Residue replacements in a minibinder against an SRPBCC domain-containing protein

The target was an SRPBCC domain-containing protein from Weeksellaceae.

Target sequence: MKKLSFTEIIYAQPKYVHKVMLAPDSYRIWTKPFSETSDYKGDWSEGSTVYFTSENEHGTSGIISEIEENKIGESIKMRHIGMLKNGREIYEGPEIDSWKNAEESYKFDNVEGHTRLTCSVQIDENIDSETEMRHMWLNALRSLKEICED

Starting binder sequence: SPMPFSPRFQLMLLLRGLAHRAGKNAERVRRVERALVERGSPRDPELRRELEEFVEELERKREEYGISEEDLEEIKSSVREFLESQ

Structure prediction before any mutation:
Amino acid sequence: MKKLSFTEIIYAQPKYVHKVMLAPDSYRIWTKPFSETSDYKGDWSEGSTVYFTSENEHGTSGIISEIEENKIGESIKMRHIGMLKNGREIYEGPEIDSWKNAEESYKFDNVEGHTRLTCSVQIDENIDSETEMRHMWLNALRSLKEICED
Amino acid sequence: SPMPFSPRFQLMLLLRGLAHRAGKNAERVRRVERALVERGSPRDPELRRELEEFVEELERKREEYGISEEDLEEIKSSVREFLESQ
């Protein structure tokens, strides 16, 4: 798997950026570049499972992740352990085996009272387009910046 | 985060599942997977043509690919969502 990183400078305190990122209403807004129906179920606590979801006419698609770390205003780390296919949980097989245990992390650096947010993701180059991933992530982080600075 | 779950990613996962079930037709499915990896863009006319031709083939040969009508509709929906994406 390959690691990609995306960075955005946000003129807000790290703890506030962290709060906005995870809040249900703002989460649904800043993640729209990935899916119009992007949502999550879970509470983000360390060791918990979060279901990241998208809806279509056939049901719920999604990614099932374990939260490995959540330090308020400092970091979030998660590991992708499964997927949802039409609402069904899948933890092994051809649809997930190549990207199971991929990590996703967020680092919140305090830069003179503002935030340098770094998002890091592991991708499977045989499934993911690096160009599209960069486009979606940069648009999503720009949206998060706009929410935080409003 | 649902970032790995873009329309392209969702289509790739469906194709992976199909290739695993497709028996003798698996190589045809893997060719579509490679086209998605190599071209990537829903605006690429050759990728669009490849996906449209593949859907037509699935419609004609559904049982040879070992998929239900519901599976076919899921794949068609995923292709449409990808082609309509940014």

All structures and outcomes were computed rather than measured, with each effect judged by comparing the scores of predicted interfaces.

1. The first design combined S1→H, P2→L and F5→Y in the binder's N-terminal loop with R21→D in helix 1. Predicted affinity was about the same, and the starting binder remained the parent sequence. H1 settled against target I63 and H80, while L2 kept proline's contact with target F52 and exchanged Y27 for W137. Y5 shifted from target S61 and I63 toward F34, S35 and S54. Position 21 had no steady partner in either form, so the loop apparently traded one set of contacts for a comparable one.

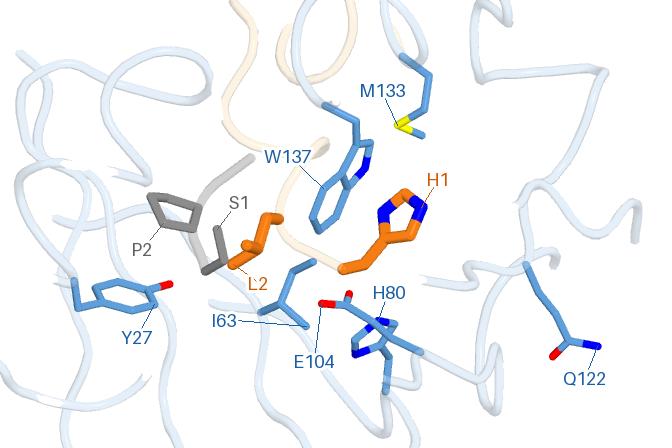
S1→H and P2→L near target Y27, I63, H80 and W137, with old side chains gray, new ones orange and target residues blue. Only one of the repeated predictions is pictured each time, with dashes for its possible hydrogen bonds; the text goes by what most predictions agree on, which may be fewer bonds.

2. P2→V in the loop and Q10→Y in helix 1 gave higher predicted affinity, and both were carried forward. Glutamine had only grazed the target, whereas Y10 lay against target S61, M83 and K85. An aromatic ring suits methionine and the hydrocarbon stem of lysine, and this may have outweighed the loss of proline's packing on target Y27 and F52. Binder F9 also gained target I63. Neither replacement was tested alone.

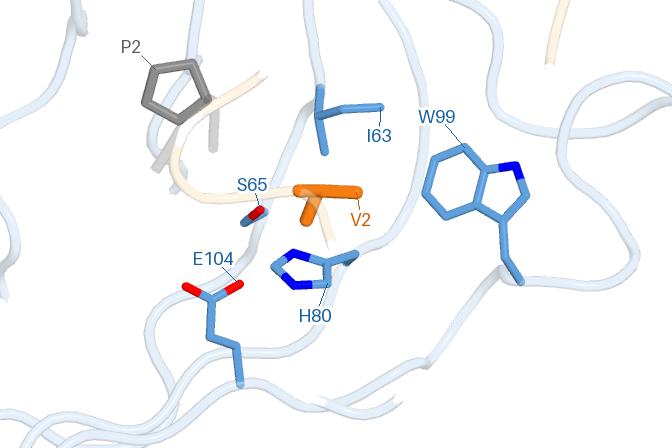
P2→V among target I63, H80, W99 and E104.

3. With S1→V at the N-terminus and E81→T in helix 4, the design was inferior by the score and was dropped. V1 added packing against target Y27 and F52, but the shorter T81 gave up glutamate's hydrogen bonds to target S54 and N56. Weaker contact at position 81 may have mattered, although a cost from the valine could not be excluded.

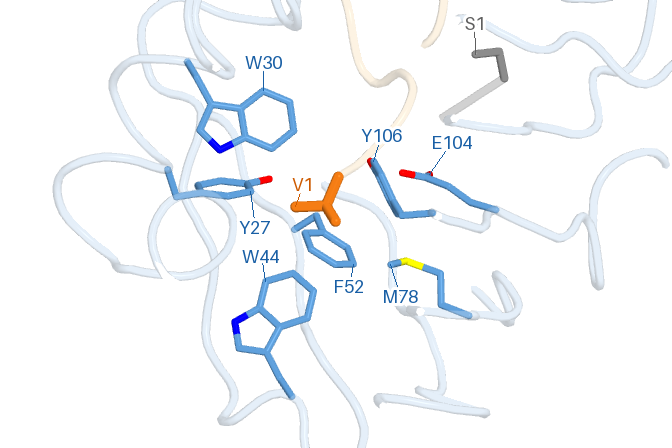
S1→V near target Y27, W30, F52 and Y106.

4. The replacements V2→S, R8→F, R16→P and S77→R were together predicted to be very harmful. The binder could not be placed reliably, so only the old contacts offered clues. In helix 1 of the parent sequence, R8 and R16 formed salt bridges with target D128 and D124, respectively. Both charges were removed, and proline may also have distorted the helix.

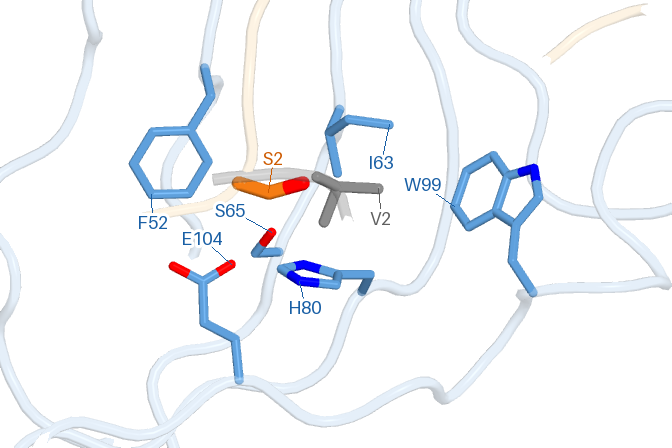
V2→S with target F52, I63, H80 and E104.

5. Predicted affinity was much lower with V2→L in the loop and M12→F in helix 1. L2 reached target H80, and F12 rested on target I127 as methionine had. Nearby, however, binder S6, F9 and L13 lost their respective contacts with target F34, I63 and I127. The bulkier side chains may have displaced their neighbours, at a cost greater than any gain of their own.

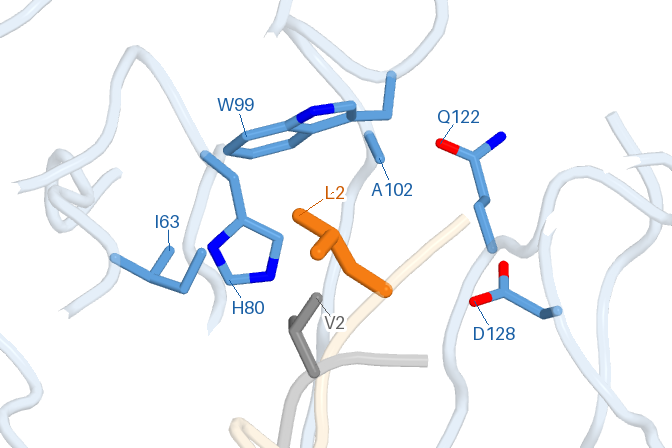
V2→L beside target I63, H80 and W99.

6. A design carrying M3→L in the loop, V37→F in helix 2, and S77→H and R80→N in helix 4 was inferior by the score. L3 met target I63 and H80 in place of a backbone hydrogen bond to E104, and F37 lacked valine's backbone bond to target S129. Helix 4 lost both a hydrogen bond and a salt bridge to target E57, with H77 lying against target H58 instead. The added packing apparently did not repay these polar losses.

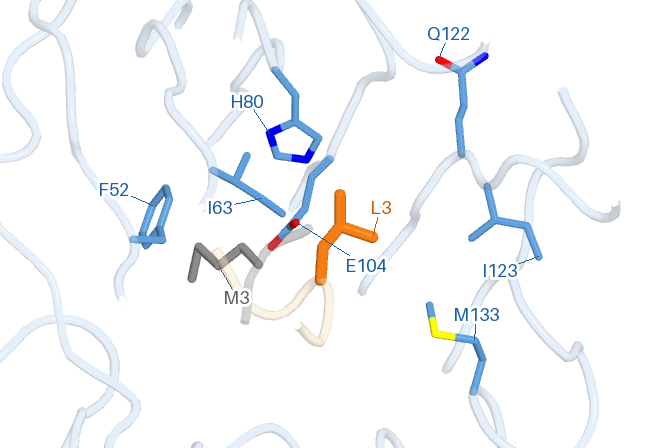
M3→L near target I63, H80 and E104.

7. E74→N, S77→D and R80→M in helix 4, with Q86→N at the C-terminus, lowered predicted affinity. The neutral N74 and M80 could not maintain the salt bridges to target K85 and E57, respectively. D77 hydrogen-bonded to target H58 rather than E57. Removing a positive charge and adding a negative one probably made this helix a poorer neighbour for that glutamate.

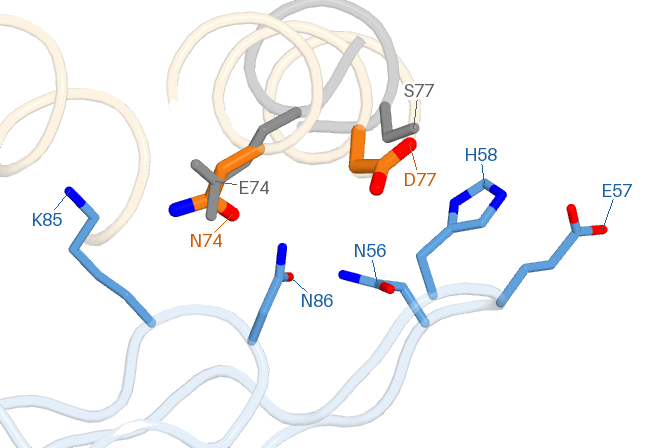
E74→N and S77→D with target E57, H58, K85 and N86.

8. F9→D and H20→F in helix 1 were combined with V37→R in helix 2 and E74→R in helix 4. The design was far inferior by the score and had no dependable binding geometry. In the parent sequence, F9 lay against target I63, W99 and I127, and V37 also covered I127, so charged groups were probably ill suited to this nonpolar surface. R74 also reversed the charge that had paired with target K85.

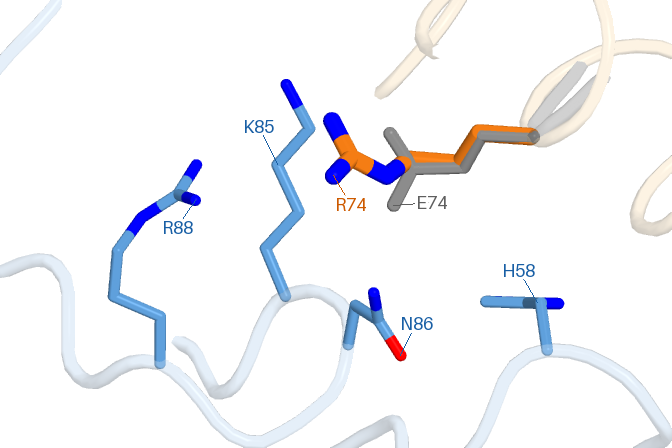
E74→R near target H58, K85, N86 and R88.

9. The set M3→Q, L14→I, R16→K and Q86→N was predicted to be harmful. In the loop, Q3 lost the backbone hydrogen bond to target E104. In helix 1, I14 preserved the contact with target K85, while K16 stayed on target I127 but lost the bonds to S98 and D124. Lysine retains arginine's charge but has less reach and fewer hydrogen-bond donors, which may explain part of the decline.

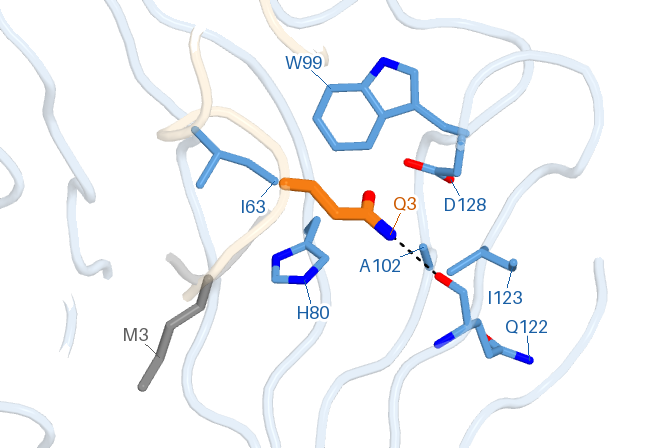
M3→Q among target I63, H80 and D128.

10. P4→A and G40→A in loops, L13→V in helix 1 and E81→R in helix 4 were predicted to be harmless, but brought no clear gain and were not retained. A4 made only glancing contacts where proline had met target F34 and W137. The shorter V13 kept target M83 and E95 but no longer reached W99 or I127. R81 leaned on target N56 in place of glutamate's hydrogen bonds. The contacts did not explain why these losses were tolerated.

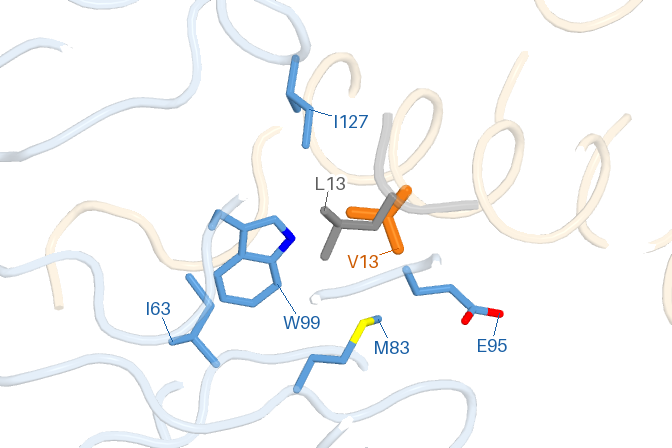
L13→V with target M83, E95, W99 and I127.

11. The adjacent helix 1 replacements R16→Y and G17→Q made predicted affinity much lower, and the binder's placement became uncertain. Tyrosine could not reproduce arginine's charged interaction with target D124. Glutamine added bulk where glycine had just brushed target P94 and E95. Either lost polar bonding or crowding could have been responsible.

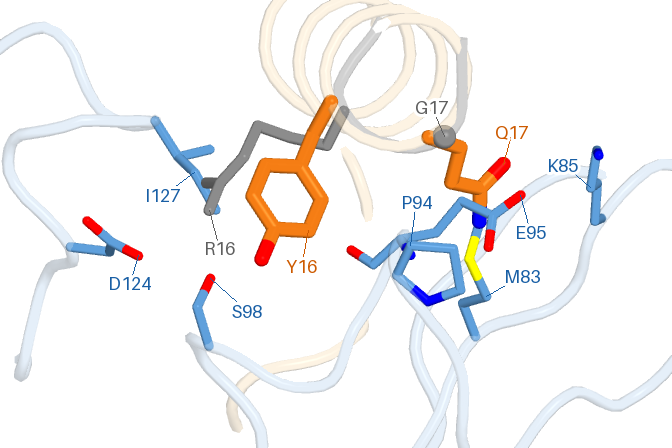
R16→Y and G17→Q near target P94, E95, S98 and D124.

12. M3→H and F5→M in the loop, M12→Q in helix 1 and E81→R in helix 4 produced a design that was superior by the score. It became the parent sequence. H3 lay against target I63 and H80, M5 and Q12 preserved their predecessors' packing, and R81 again rested on target N56. Binder S6 and R8 gained a hydrogen bond and a salt bridge, respectively, to target E132. Binder R16 exchanged its bridge to target D124 for a bond to the N126 backbone, suggesting that this bridge was dispensable. No single replacement could be credited.

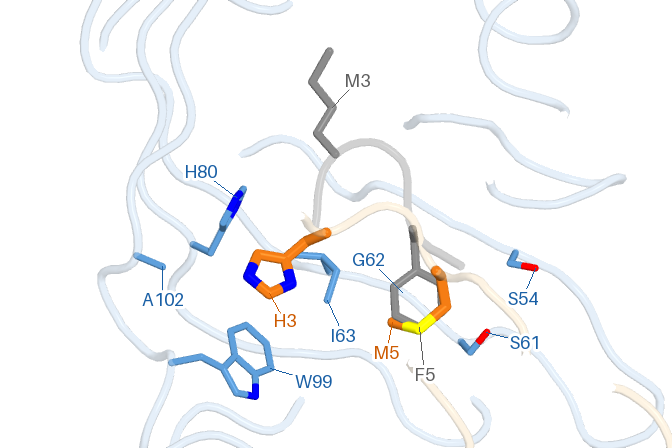
F5→M and M3→H beside target S54, S61, G62, I63 and H80.

13. H3→L and M5→I in the loop, with H20→Y in helix 1 and E74→Y in helix 4, were predicted to be very harmful. L3 left target I63 and H80 for M133, and I5 moved off the target's S61–I63 strand toward F34 and S35. Y20 kept target P94, whereas Y74 exchanged target K85 for H58 and N86. Binder S6 also lost its bond to target E132, so a poorly seated loop was one plausible cause.

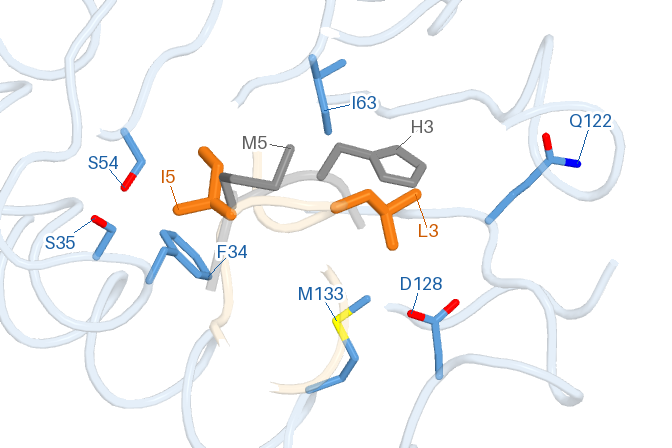
M5→I and H3→L with target F34, S35, S54 and M133.

14. Predicted affinity was lower for the design containing S1→T, F9→I, E74→H and R80→Y. The terminal T1 nestled among the target's aromatic residues and hydrogen-bonded to E104 and Y106, and H74 bonded to target N86. However, I9 kept only target I127 from the broad surface that phenylalanine had covered, and Y80 lost the salt bridge to target E57. These losses in the helices may have outweighed the gains at the terminus.

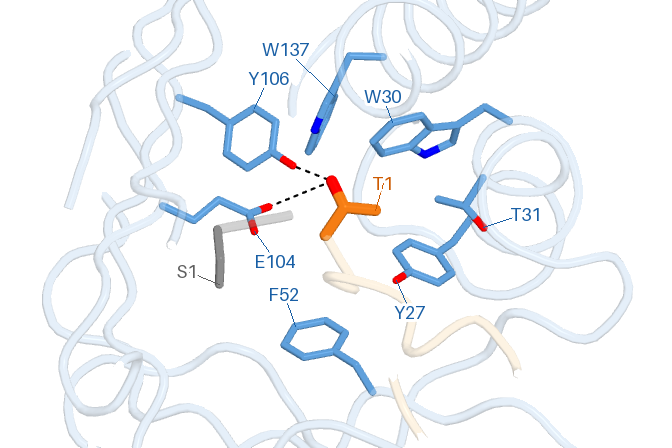
S1→T among target Y27, W30, E104, Y106 and W137.

15. The single loop replacement P4→A was predicted to be helpful and was carried forward. Alanine touched target F34 just as proline had, but the neighbouring binder H3 now packed against target Y27 and F52 and hydrogen-bonded to Y27, E104 and Y106. Removing the proline ring probably freed the backbone to position the histidine. The same replacement had accompanied no net gain in design 10, which had methionine at position 3 and other changes besides.

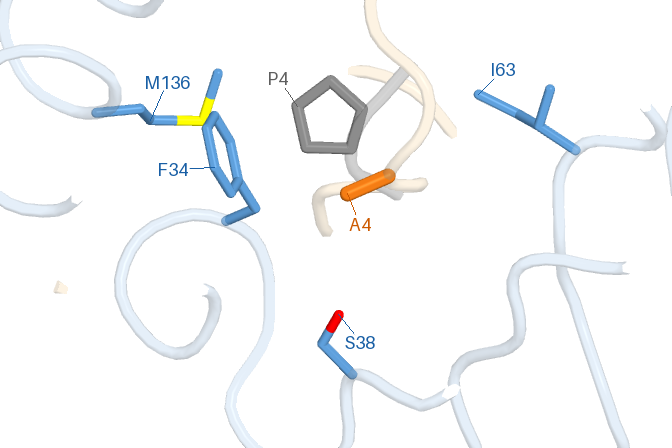
P4→A near target F34, S38, I63 and M136.

16. H3→Y, made alone in the loop, lowered predicted affinity and was not kept. Tyrosine lay against target F34, D128 and M133, giving up histidine's hydrogen bonds to Y27, E104 and Y106. The compact imidazole, which can both donate and accept hydrogen bonds, apparently fitted that polar and aromatic site better than the larger phenol.

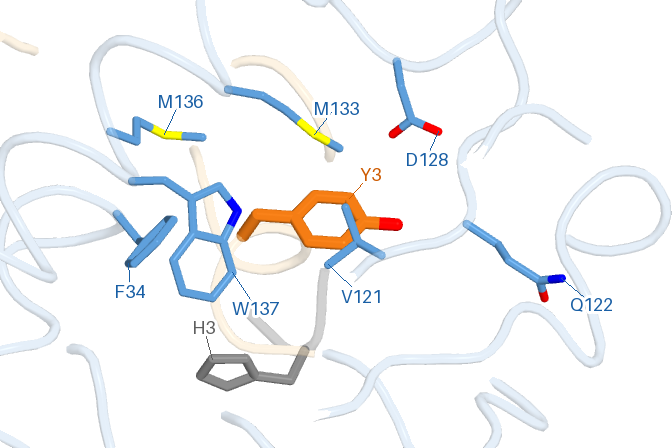
H3→Y with target F34, D128, M133 and W137.

The best design overall was design 15, which was far superior to the starting binder by the score and had a confidently predicted interface. It carried P2→V, M3→H, P4→A, F5→M, Q10→Y, M12→Q and E81→R.

Final binder sequence: SVHAMSPRFYLQLLLRGLAHRAGKNAERVRRVERALVERGSPRDPELRRELEEFVEELERKREEYGISEEDLEEIKSSVRRFLESQ

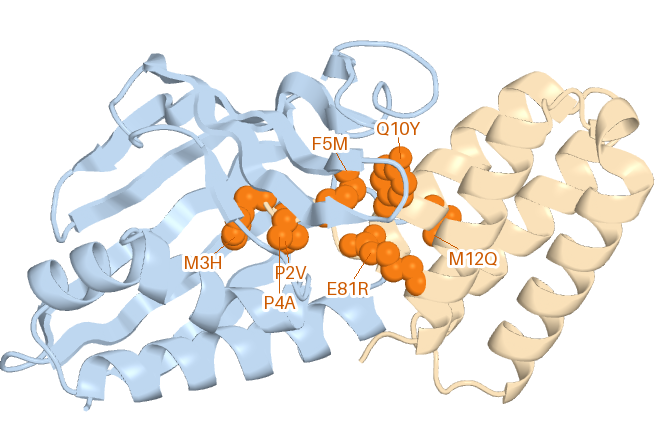
The whole final complex, with the target pale blue, the binder pale orange and side chains that differ from the start shown as orange spheres.

The predictions favored an interface carried by the binder's N-terminal loop and helix 1. The clearest evidence, from single replacements, supported histidine at position 3, bonding to target Y27, E104 and Y106, and alanine rather than proline beside it. In that arrangement, binder V2 met the nonpolar target residues F34, V121, M133 and W137, and binder M5 lay over target S61, G62 and M83.

The other preferences were inferred from combined replacements. In helix 1, the predictions favored aromatic side chains at position 9, against target I63, W99 and I127, and at position 10, against target S61 and K85. They also favored arginines at binder positions 8 and 16, along the target's N126–E132 stretch, and at position 80, opposite target E57. Designs fared worse when they removed these arginines, put charges at positions 9 and 37, or added bulk at positions 2 and 12 together.